# An antibody Fv against a Streptomyces SUKH-4 immunity protein

The target is a SUKH-4 immunity protein from an unclassified Streptomyces, possibly a single domain of it. The site spans a helical face of mixed charged and hydrophobic residues, an adjoining patch of strand and several loops. All structures and binding outcomes here are computational estimates, and none has been measured.

Target sequence: MQWAFGVEPDTGKVYYVLPGGEAWFANSSIDLWLQTLHHYGRYVSESPILNDPDEHEDEALAELRELAKELKEIDPPAFEGYVGFIWAEFLERWLW

Starting Fv: VH: QVQLQQSGAELVKPGASVKLSCKASGYRSTEGSMNWVRQRPEQGLEWIGWIQPIIDDTQYNEKFKGKATLTTDTSSSTAYMQLSRLTSEDSAVYFCARMERLYLVFYWGQGTLVTVSA VL: DIVMTQSPATLSVTPGDRVSLSCRASQSVGSLLHWYQQKSHESPRLLIKYASTRDSGIPSRFSGSGSGSDFTLSINSVEPEDVGVYYCQNDAQYPLTFGAGTKLELK

Predicted complex (target, then binder):
């Protein structure tokens, strides 16, 4: 994986960093990033539907939409505007 | 392999509306984000907007607010664009495209020709 | 809006020529710039992503360079199949914007 999370020291914001040094906003703080990551990881690891999406495509989309709402409640800026795509794209990959 | 299949050509009169469709095809549903792009004759590409059904978000190029309305139908894996109050300036090929920034996935539909003629 | 300015508008070439196509952004886009090729009556085809990375299946004669606001697409030995229009695209902010294109044609 050529991407990694990092913290901007002046603001405490968390970014997803490209190999060339370009960075995409991910989360408002380390604390909110950890909460987001923990909730995401627990939800997907415990979901029989997301762990077998080929047989459950409609249900997988419904669960991803629900998870997205829950993650927005944790850190709303992570899902707003041009920069709010990192977690949305992580969620989208489960449909592949 | 994911493919984007767009609806067929449209010939419409000024003042009418048209609803274009873009269906993701493949074994898995690909109902994720979708971009729409206009290309007028002998002109370049113009981004119209983007819709993301997972997060219920839609973004429009300001030029197309009031002209274009983006929607999705999750049960059919289909994205739609409605163009309203058509004029001859709206005659163009309209593409749908998946443009994932994180995963560098770029798929384009074949385009739909819309001709607005009196 | 970030304005993408491409030059030249048209480039007439002979197969085997080395060519360079310019794209300039009205403000810095970092490396968030993509290049497309569009042949007549076809959809755009991604060539170069993030300024310098070739997409899968793109011939090695295509290369991209630049960062910030000044970018170049190079074709080191043009082939007849390369005829078409080349677009650069801003991916740094909404709205996503394209240059007006450079038409590559044979003499």
């Amino acid at each position: 994986m050529q991407w990694a999370f990092g913290v901007e020291p002046d603001t405490g914001k968390v970014y997803y960093v490209l190999p060339g040094g370009e960075a995409w906003f991910a989360n408002s703080s380390i604390d909110l990033w950890l909460q987001t990551l923990h909730h995401y990881g627990r939800y997907v690891s415990e979901s029989p539907i997301l762990n077998d999406p080929d047989e459950h495509e409609d249900e997988a989309l419904a669960e991803l939409r629900e998870l997205a709402k829950e993650l927005k409640e944790i850190d709303p800026p992570a899902f707003e505007g041009y920069v709010g795509f990192i977690w949305a794209e992580f969620l989208e990959r489960w449909l592949w | 392999q994911v493919q984007l299949q767009q609806s067929g050509a449209e010939l419409v009169k000024p003042g009418a509306s048209v609803k274009l469709s873009c269906k993701a095809s493949g074994y898995r549903s690909t109902e994720g984000s979708m971009n729409w792009v206009r290309q007028r004759p002998e002109q370049g590409l113009e981004w119209i907007g983007w819709i993301q059904p997972i997060i219920d978000d839609t973004q429009y190029n300001e030029k197309f607010k009031g002209k274009a309305t983006l929607t999705t139908d999750t049960s059919s894996s289909t994205a739609y664009m409605q163009l309203s109050r058509l004029t001859s300036e709206d005659s163009a090929v309209y593409f749908c495209a998946r443009m994932e920034r994180l995963y560098l996935v770029f798929y384009w539909g074949q385009g739909t020709l819309v001709t607005v003629s009196a | 809006d970030i304005v993408m300015t491409q030059s030249p508008a048209t480039l007439s070439v002979t197969p085997g020529d080395r060519v360079s196509l310019s794209c300039r952004a009205s403000q810095s886009v970092g490396s968030l710039l993509h290049w497309y090729q569009q042949k007549s009556h076809e959809s755009p085809r991604l060539l170069i992503k993030y300024a310098s990375t070739r997409d899968s299946g793109i011939p090695s004669r295509f290369s991209g360079s630049g960062s910030g606001s000044d970018f170049t697409l190079s074709i080191n030995s043009v082939e007849p199949e390369d005829v078409g229009v080349y677009y650069c695209q801003n991916d740094a902010q909404y709205p996503l914007t394209f240059g007006a294109g450079t038409k590559l044609e044979l003499k």

Binder residues are marked HC (heavy chain) or LC (light chain), and unmarked residues belong to the target. Numbering runs sequentially along each chain and follows no antibody scheme. Each mutant is built on, and compared with, the best design so far, called the baseline.

## The target's helical face and Tyr82 loop

Once HC Gln52Tyr + HC Ile54Glu is introduced, the Fv is predicted to become a much weaker binder. In the baseline, HC Ile54 of CDR-H2 rests against Leu64, Leu91 and Glu92, while HC Gln52 only grazes Ala88 and Glu92. The mutant cannot be placed reliably on the target, so its contacts are unknown. A carboxylate between leucines and a glutamate is plausibly unfavorable, but the bulky tyrosine may also contribute. The starting design remains the baseline.

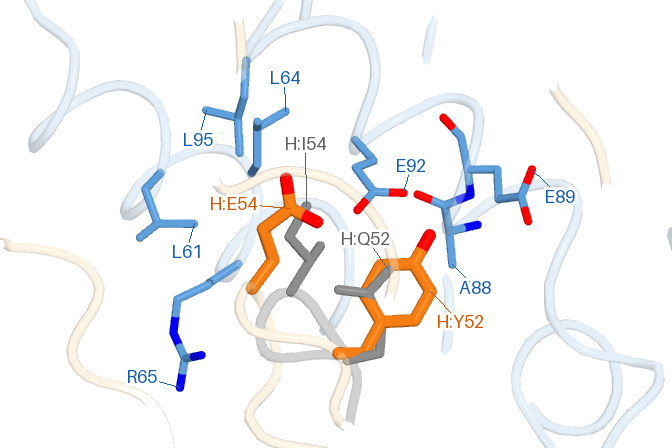
HC Gln52Tyr + HC Ile54Glu is laid onto the earlier pose, with old side chains in gray, new ones in orange and target residues, including Leu64, Ala88 and Glu92, in blue. Each close-up shows one of several predicted models, with close polar atoms joined by dashes; the text counts only contacts that most of the models share.

Carrying LC Tyr94Trp, the Fv is predicted to be a stronger binder than the baseline. The tyrosine at this CDR-L3 position contacts Tyr82, whereas the tryptophan covers both Tyr82 and Gly81. Glycine leaves its backbone accessible, and the broader indole probably makes use of that flat surface. The substitution is carried forward.

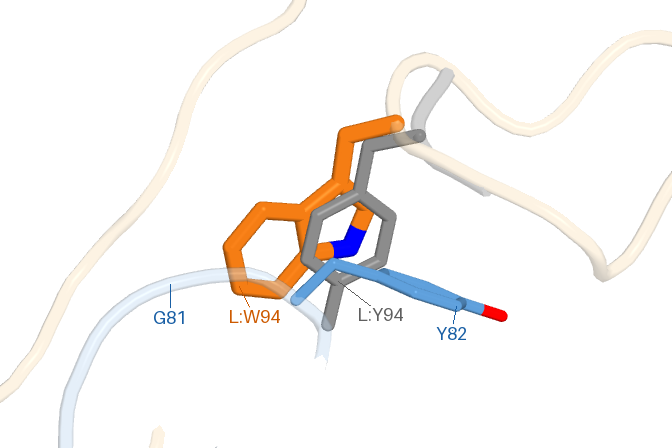
LC Tyr94Trp is shown beside target Gly81 and Tyr82.

Set against the baseline, the HC Leu102Val mutant is expected to bind about equally well. In CDR-H3, the leucine touches Trp3, Tyr16, Glu89 and Phe90, and its backbone hydrogen-bonds to Glu89. Valine gives up Trp3, keeps the rest and adds Phe85 and Ile86. Nearby, HC Leu104 gains Pro19, while HC Arg101 loses its hydrogen bond to the Tyr82 backbone. These changes appear to offset one another, and the baseline stands.

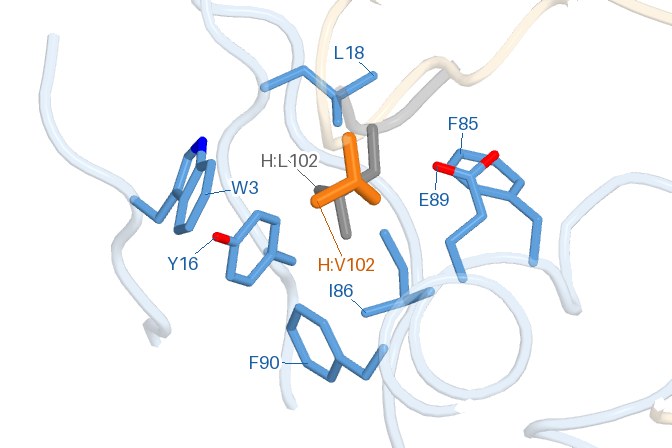
HC Leu102Val is shown among target Trp3, Tyr16, Phe85, Ile86, Glu89 and Phe90.

The Fv bearing HC Ser33Asp + LC Trp94Leu is predicted to underperform the baseline. HC Ser33, in CDR-H1, hydrogen-bonds to Glu92 through both backbone and side chain. The aspartate loses these bonds and brings a negative charge close to Glu89. LC Leu94 retains Tyr82 but no longer reaches Gly81, and LC Asp91 loses its backbone bond to Tyr82. New contacts, including those of HC Trp50 with Gly81 and Tyr82, apparently do not compensate. Charge repulsion and the loss of the indole could each be responsible, and neither substitution is kept.

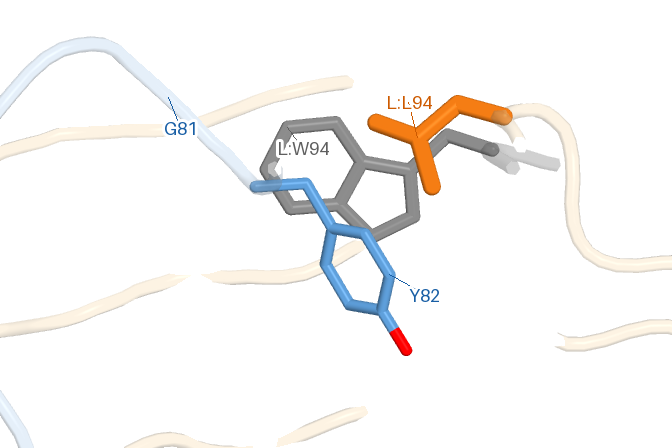
LC Trp94Leu is shown with target Gly81 and Tyr82.

Predicted affinity for HC Ile54Ser + LC Ser31Trp is severely compromised. Where HC Ile54 sits against Leu91 and Glu92, serine makes only glancing contacts, and the salt bridge from HC Asp56 to Arg65 disappears. In CDR-L1, tryptophan exchanges the hydrogen bonds between LC Ser31 and Glu22 for packing along Gly20, Gly21 and Glu22. This result and the earlier glutamate mutant both fit a preference for hydrophobic bulk at HC position 54, although neither isolates it. The pair is discarded.

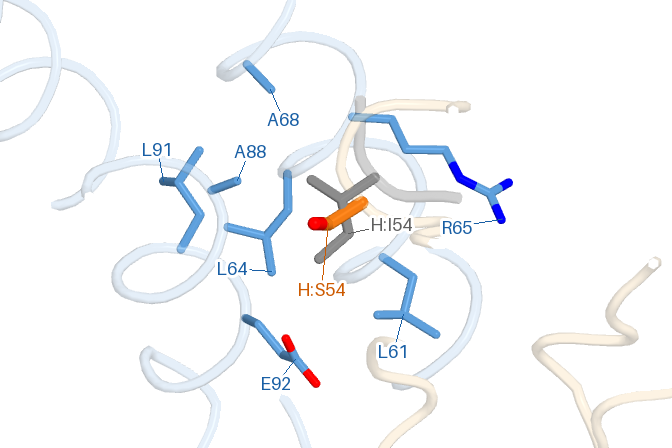
HC Ile54Ser is shown with target residues including Leu64, Arg65, Leu91 and Glu92.

Within the Fv, the HC Gln52Asp + LC Leu96Phe change sharply decreases computed affinity for the target. In the current baseline, HC Gln52 hydrogen-bonds to Glu92, and LC Leu96 of CDR-L3 lies against Tyr82. No dependable binding geometry emerges for the mutant. Aspartate would replace a hydrogen-bond donor with a like charge beside Glu92, and phenylalanine might crowd Tyr82, but both explanations are conjectural. The baseline is unchanged.

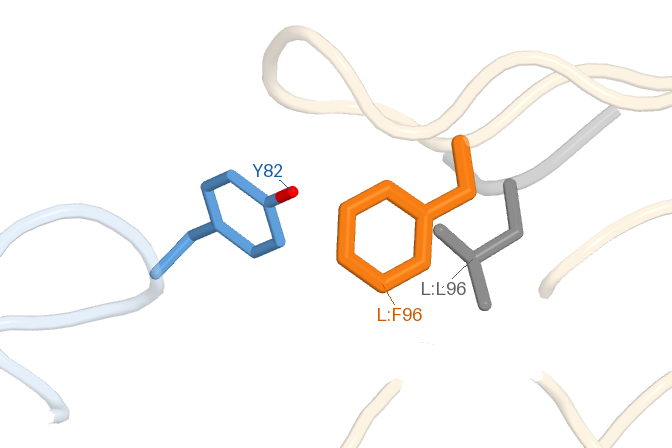
LC Leu96Phe is shown next to target Tyr82.

Once HC Glu31Asp + HC Ser33Thr is introduced, modelled binding becomes neither appreciably tighter nor weaker. Either acid at HC position 31 merely brushes the target near Leu95. HC Thr33 loses the side-chain hydrogen bond to Glu92 but preserves the backbone one. CDR-H1 thus seems to tolerate conservative changes that add no charge, and the serine hydroxyl's bond may be dispensable. The pair is not adopted.

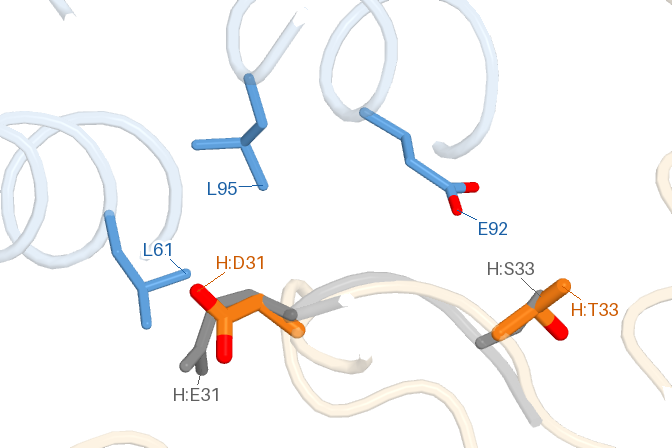
HC Glu31Asp + HC Ser33Thr is shown with target Leu61, Glu92 and Leu95.

## CDR-H3 and the target's strand patch

Carrying HC Leu102Val + LC Leu32Lys, the Fv is expected to bind more strongly than the baseline. LC Lys32, in CDR-L1, maintains the leucine's packing against Trp24 and adds a hydrogen bond to the Ala23 backbone, as suits an aliphatic chain ending in an amine. The pose shifts, and HC residue 102 leaves Trp3, Tyr16, Glu89 and Phe90 for Pro19. HC Ser33 and HC Gln52 gain hydrogen bonds to Glu89, while the HC Ser33 backbone bond to Glu92 and the HC Asp56 salt bridge are lost. HC Glu100 also escapes the like charge of Glu92.

Because the valine alone makes little difference, the lysine is implicated in the gain, although it may need the valine alongside it. Both substitutions enter the baseline.

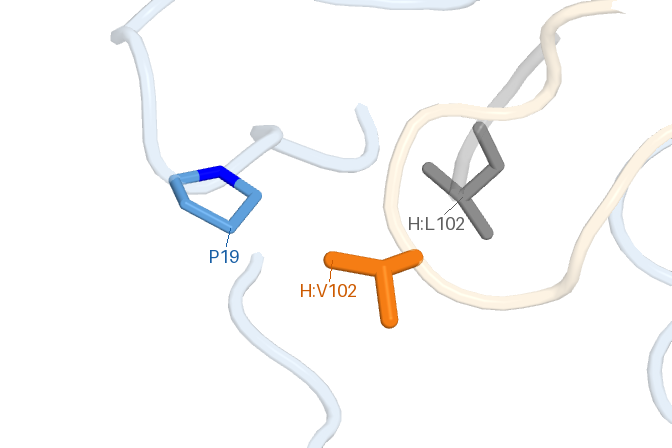
HC Leu102Val is shown near target Pro19, with the old binder laid onto the new pose.

Set against this baseline, the HC Glu100Leu + HC Arg101Gly mutant is predicted to bind about the same. HC Glu100 scarcely reaches Arg93, whereas the leucine lies against Glu89 and Glu92. Glycine removes both the packing and the charge opposition between HC Arg101 and Arg93, and its backbone bonds to Glu89 instead of Arg93. The HC Asp56 salt bridge to Arg65 returns, but HC Val102 loses Pro19 and HC Leu104 loses Leu18 and Trp24. Gains on the helices may balance losses around the strands, and the baseline is retained.

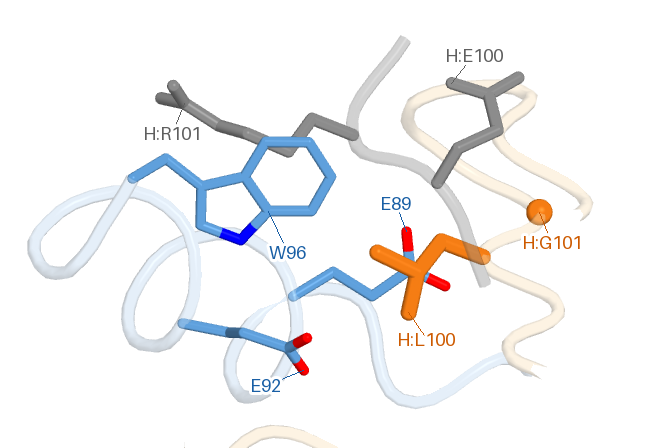
HC Glu100Leu + HC Arg101Gly is shown with target Glu89, Glu92 and Trp96, with the old binder laid onto the new pose.

The Fv bearing LC Asp91Asn is computed to underperform the baseline. The CDR-L3 aspartate contacts Trp24 and hydrogen-bonds to Tyr82. Asparagine still bonds to Tyr82, now through its backbone too, but loses Trp24. That loss may matter, or a carboxylate may be the better partner for the tyrosine hydroxyl; the contacts do not settle which. The aspartate stays.

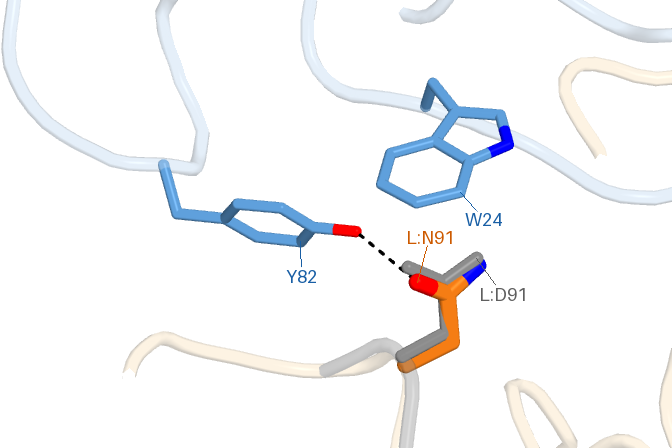
LC Asp91Asn is shown with target Trp24 and Tyr82.

Modelled affinity for HC Ile54Val + LC Tyr50Trp is greatly reduced. The shorter valine keeps Leu91 and Glu92 but falls short of Leu64. In CDR-L2, tryptophan keeps the tyrosine's packing with Leu18 and Trp24 but loses its Glu22 contact and its hydrogen bond to Trp24. CDR-H3 also sheds packing with Glu89, Arg93 and Pro19. Two seemingly conservative substitutions therefore appear to disturb the fit across the site, although their shares cannot be separated. Neither is kept.

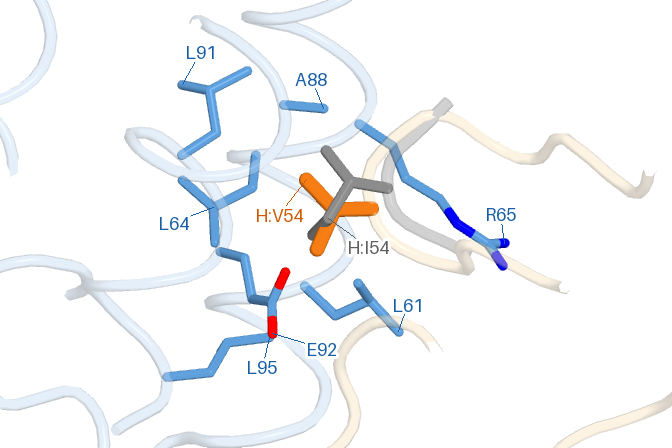
HC Ile54Val is shown among target residues including Leu61, Leu64, Leu91 and Glu92.

Within the Fv, the HC Gly32Pro + HC Arg101Pro change increases predicted affinity. HC position 32 only skims Glu92 before and after. HC Pro101 preserves the backbone hydrogen bond to Arg93 without placing a positive charge beside it. Elsewhere, HC Tyr27 gains a hydrogen bond to Glu92 and packing with Glu92 and Leu95, while HC Ser33 and HC Gln52 release Glu89.

The prolines may hold CDR-H1 and CDR-H3 in favorable conformations. Charge relief alone is a doubtful explanation, since the mutant containing HC Gly101 also removes the arginine and shows no net benefit. Neither proline is tested alone, and both are carried forward.

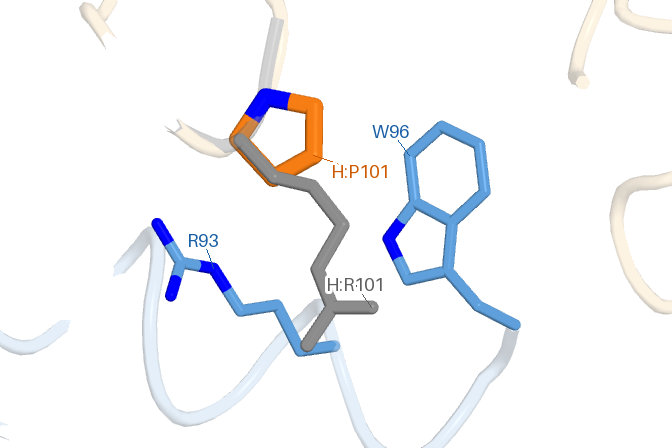
HC Arg101Pro is shown beside target Arg93 and Trp96.

Once HC Tyr103Met + LC Tyr50Asp is introduced, the Fv is expected to become a far weaker binder. HC Tyr103 rests on Pro19, whereas the methionine lies against Glu89, Phe90 and Arg93 and bonds to Glu89 through its backbone. LC Asp50 retains only a marginal contact with Leu18, forfeiting the tyrosine's hold on Glu22 and Trp24. HC Tyr27 also loses Glu92 and Leu95. A small acid is probably a poor match for the Leu18 and Trp24 surface, although the CDR-H3 rearrangement could be costly too. The baseline stands.

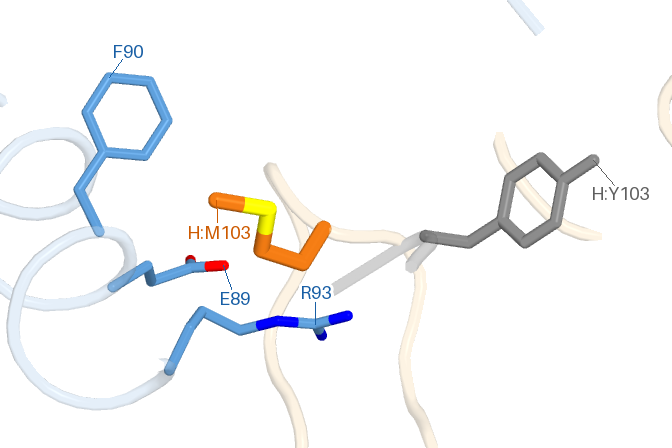
HC Tyr103Met is shown with target Glu89, Phe90 and Arg93, with the old binder laid onto the new pose.

## The CDR1 loops and CDR-L3

Carrying LC Ser31Gly, the Fv is predicted to bind much like the baseline. The serine hydrogen-bonds to Glu22, which the glycine hardly contacts. The bond seems to contribute little, perhaps because water can readily take its place. The serine is retained.

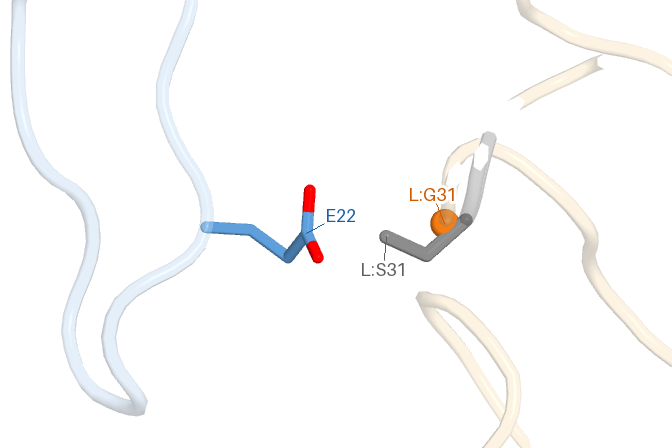
LC Ser31Gly is shown next to target Glu22.

Set against the baseline, the HC Tyr27Trp + LC Leu96Val mutant is computed to bind more weakly. In CDR-H1, tryptophan keeps the contact with Trp96 but loses the tyrosine's packing with Glu92 and Leu95 and its hydrogen bond to Glu92. LC Val96 no longer reaches Tyr82 or holds any other consistent contact. HC Gln52 regains Glu89 amid other adjustments, while HC Leu104 loses Leu18. Either the missing phenol or the shortened aliphatic chain could account for the decline, and the pair is dropped.

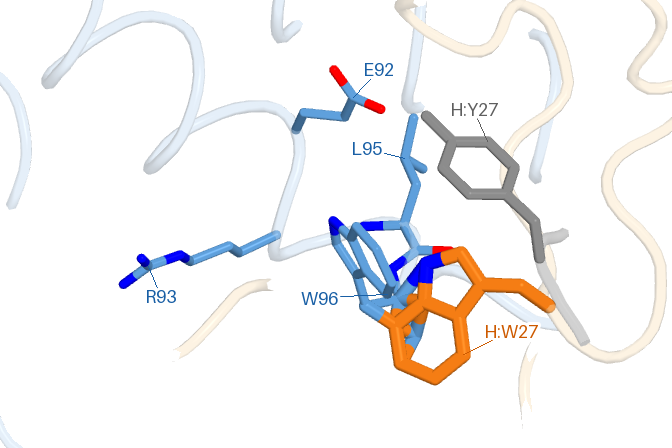
HC Tyr27Trp is shown with target Glu92, Arg93, Leu95 and Trp96.

The Fv bearing HC Arg28Tyr + LC Trp94His is predicted to fall short of the baseline. HC Arg28, in CDR-H1, forms a salt bridge with Asp54, lies along Pro53 and Glu57, and hydrogen-bonds to the target backbone from Trp94 to Trp96. Tyrosine keeps only packing with Trp96, and neighboring HC Tyr27 loses Glu92 and Leu95. LC His94 contacts Tyr82 but misses Gly81, as tyrosine and leucine do at that position. Both substitutions plausibly contribute, and neither is adopted.

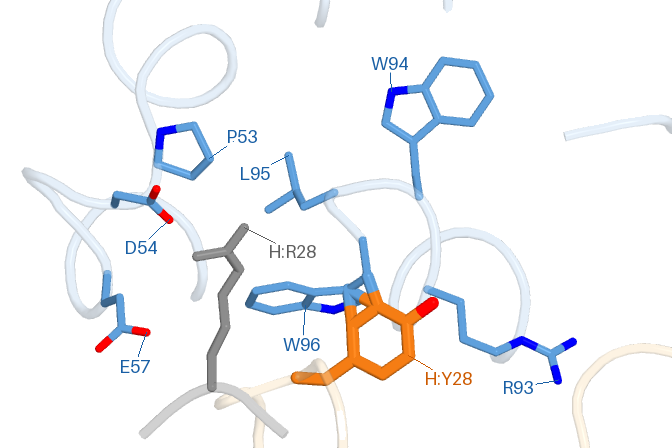
HC Arg28Tyr is shown among target residues including Pro53, Asp54, Glu57, Leu95 and Trp96.

## The interface as a whole

The best design combines HC Gly32Pro + HC Arg101Pro + HC Leu102Val + LC Leu32Lys + LC Tyr94Trp. It is predicted to bind far better than the starting Fv, and its interface is modelled with confidence.

Final Fv: VH: QVQLQQSGAELVKPGASVKLSCKASGYRSTEPSMNWVRQRPEQGLEWIGWIQPIIDDTQYNEKFKGKATLTTDTSSSTAYMQLSRLTSEDSAVYFCARMEPVYLVFYWGQGTLVTVSA VL: DIVMTQSPATLSVTPGDRVSLSCRASQSVGSKLHWYQQKSHESPRLLIKYASTRDSGIPSRFSGSGSGSDFTLSINSVEPEDVGVYYCQNDAQWPLTFGAGTKLELK

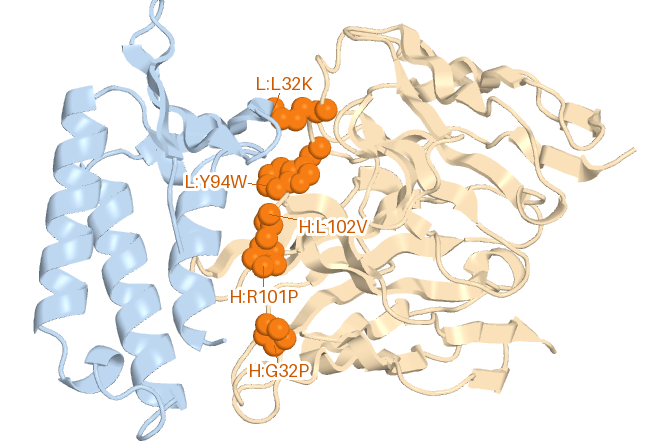
The final complex is shown with the target in pale blue, the binder in pale orange and the side chains that differ from the start as orange spheres.

The clearest predicted preferences, supported by single substitutions, lie around target Tyr82: a broad aromatic at LC position 94 that also covers Gly81, and aspartate over asparagine at LC position 91. At the strand patch, the predictions favor LC Lys32, in the company of HC Val102, to pack against Trp24 and bond to the Ala23 backbone. They also favor prolines at HC positions 32 and 101 as a pair.

Less directly, paired substitutions support keeping LC Tyr50 against Leu18 and Trp24, LC Leu96 against Tyr82, and the hydrophobic HC Ile54 between Leu64 and Leu91. Glu92 appears best served by neutral hydrogen-bond donors at HC positions 27, 33 and 52, alongside a salt bridge from the untested HC Arg98. The long, cationic HC Arg28 suits Asp54 and the backbone at the target's C terminus.

The predictions disfavor designs that add acids near Glu89 and Glu92, resize closely fitted hydrophobic side chains, or trade hydrogen-bonding tyrosines for larger rings. They leave more freedom at position 31 of either antibody chain, where a shorter side chain makes little difference to expected binding.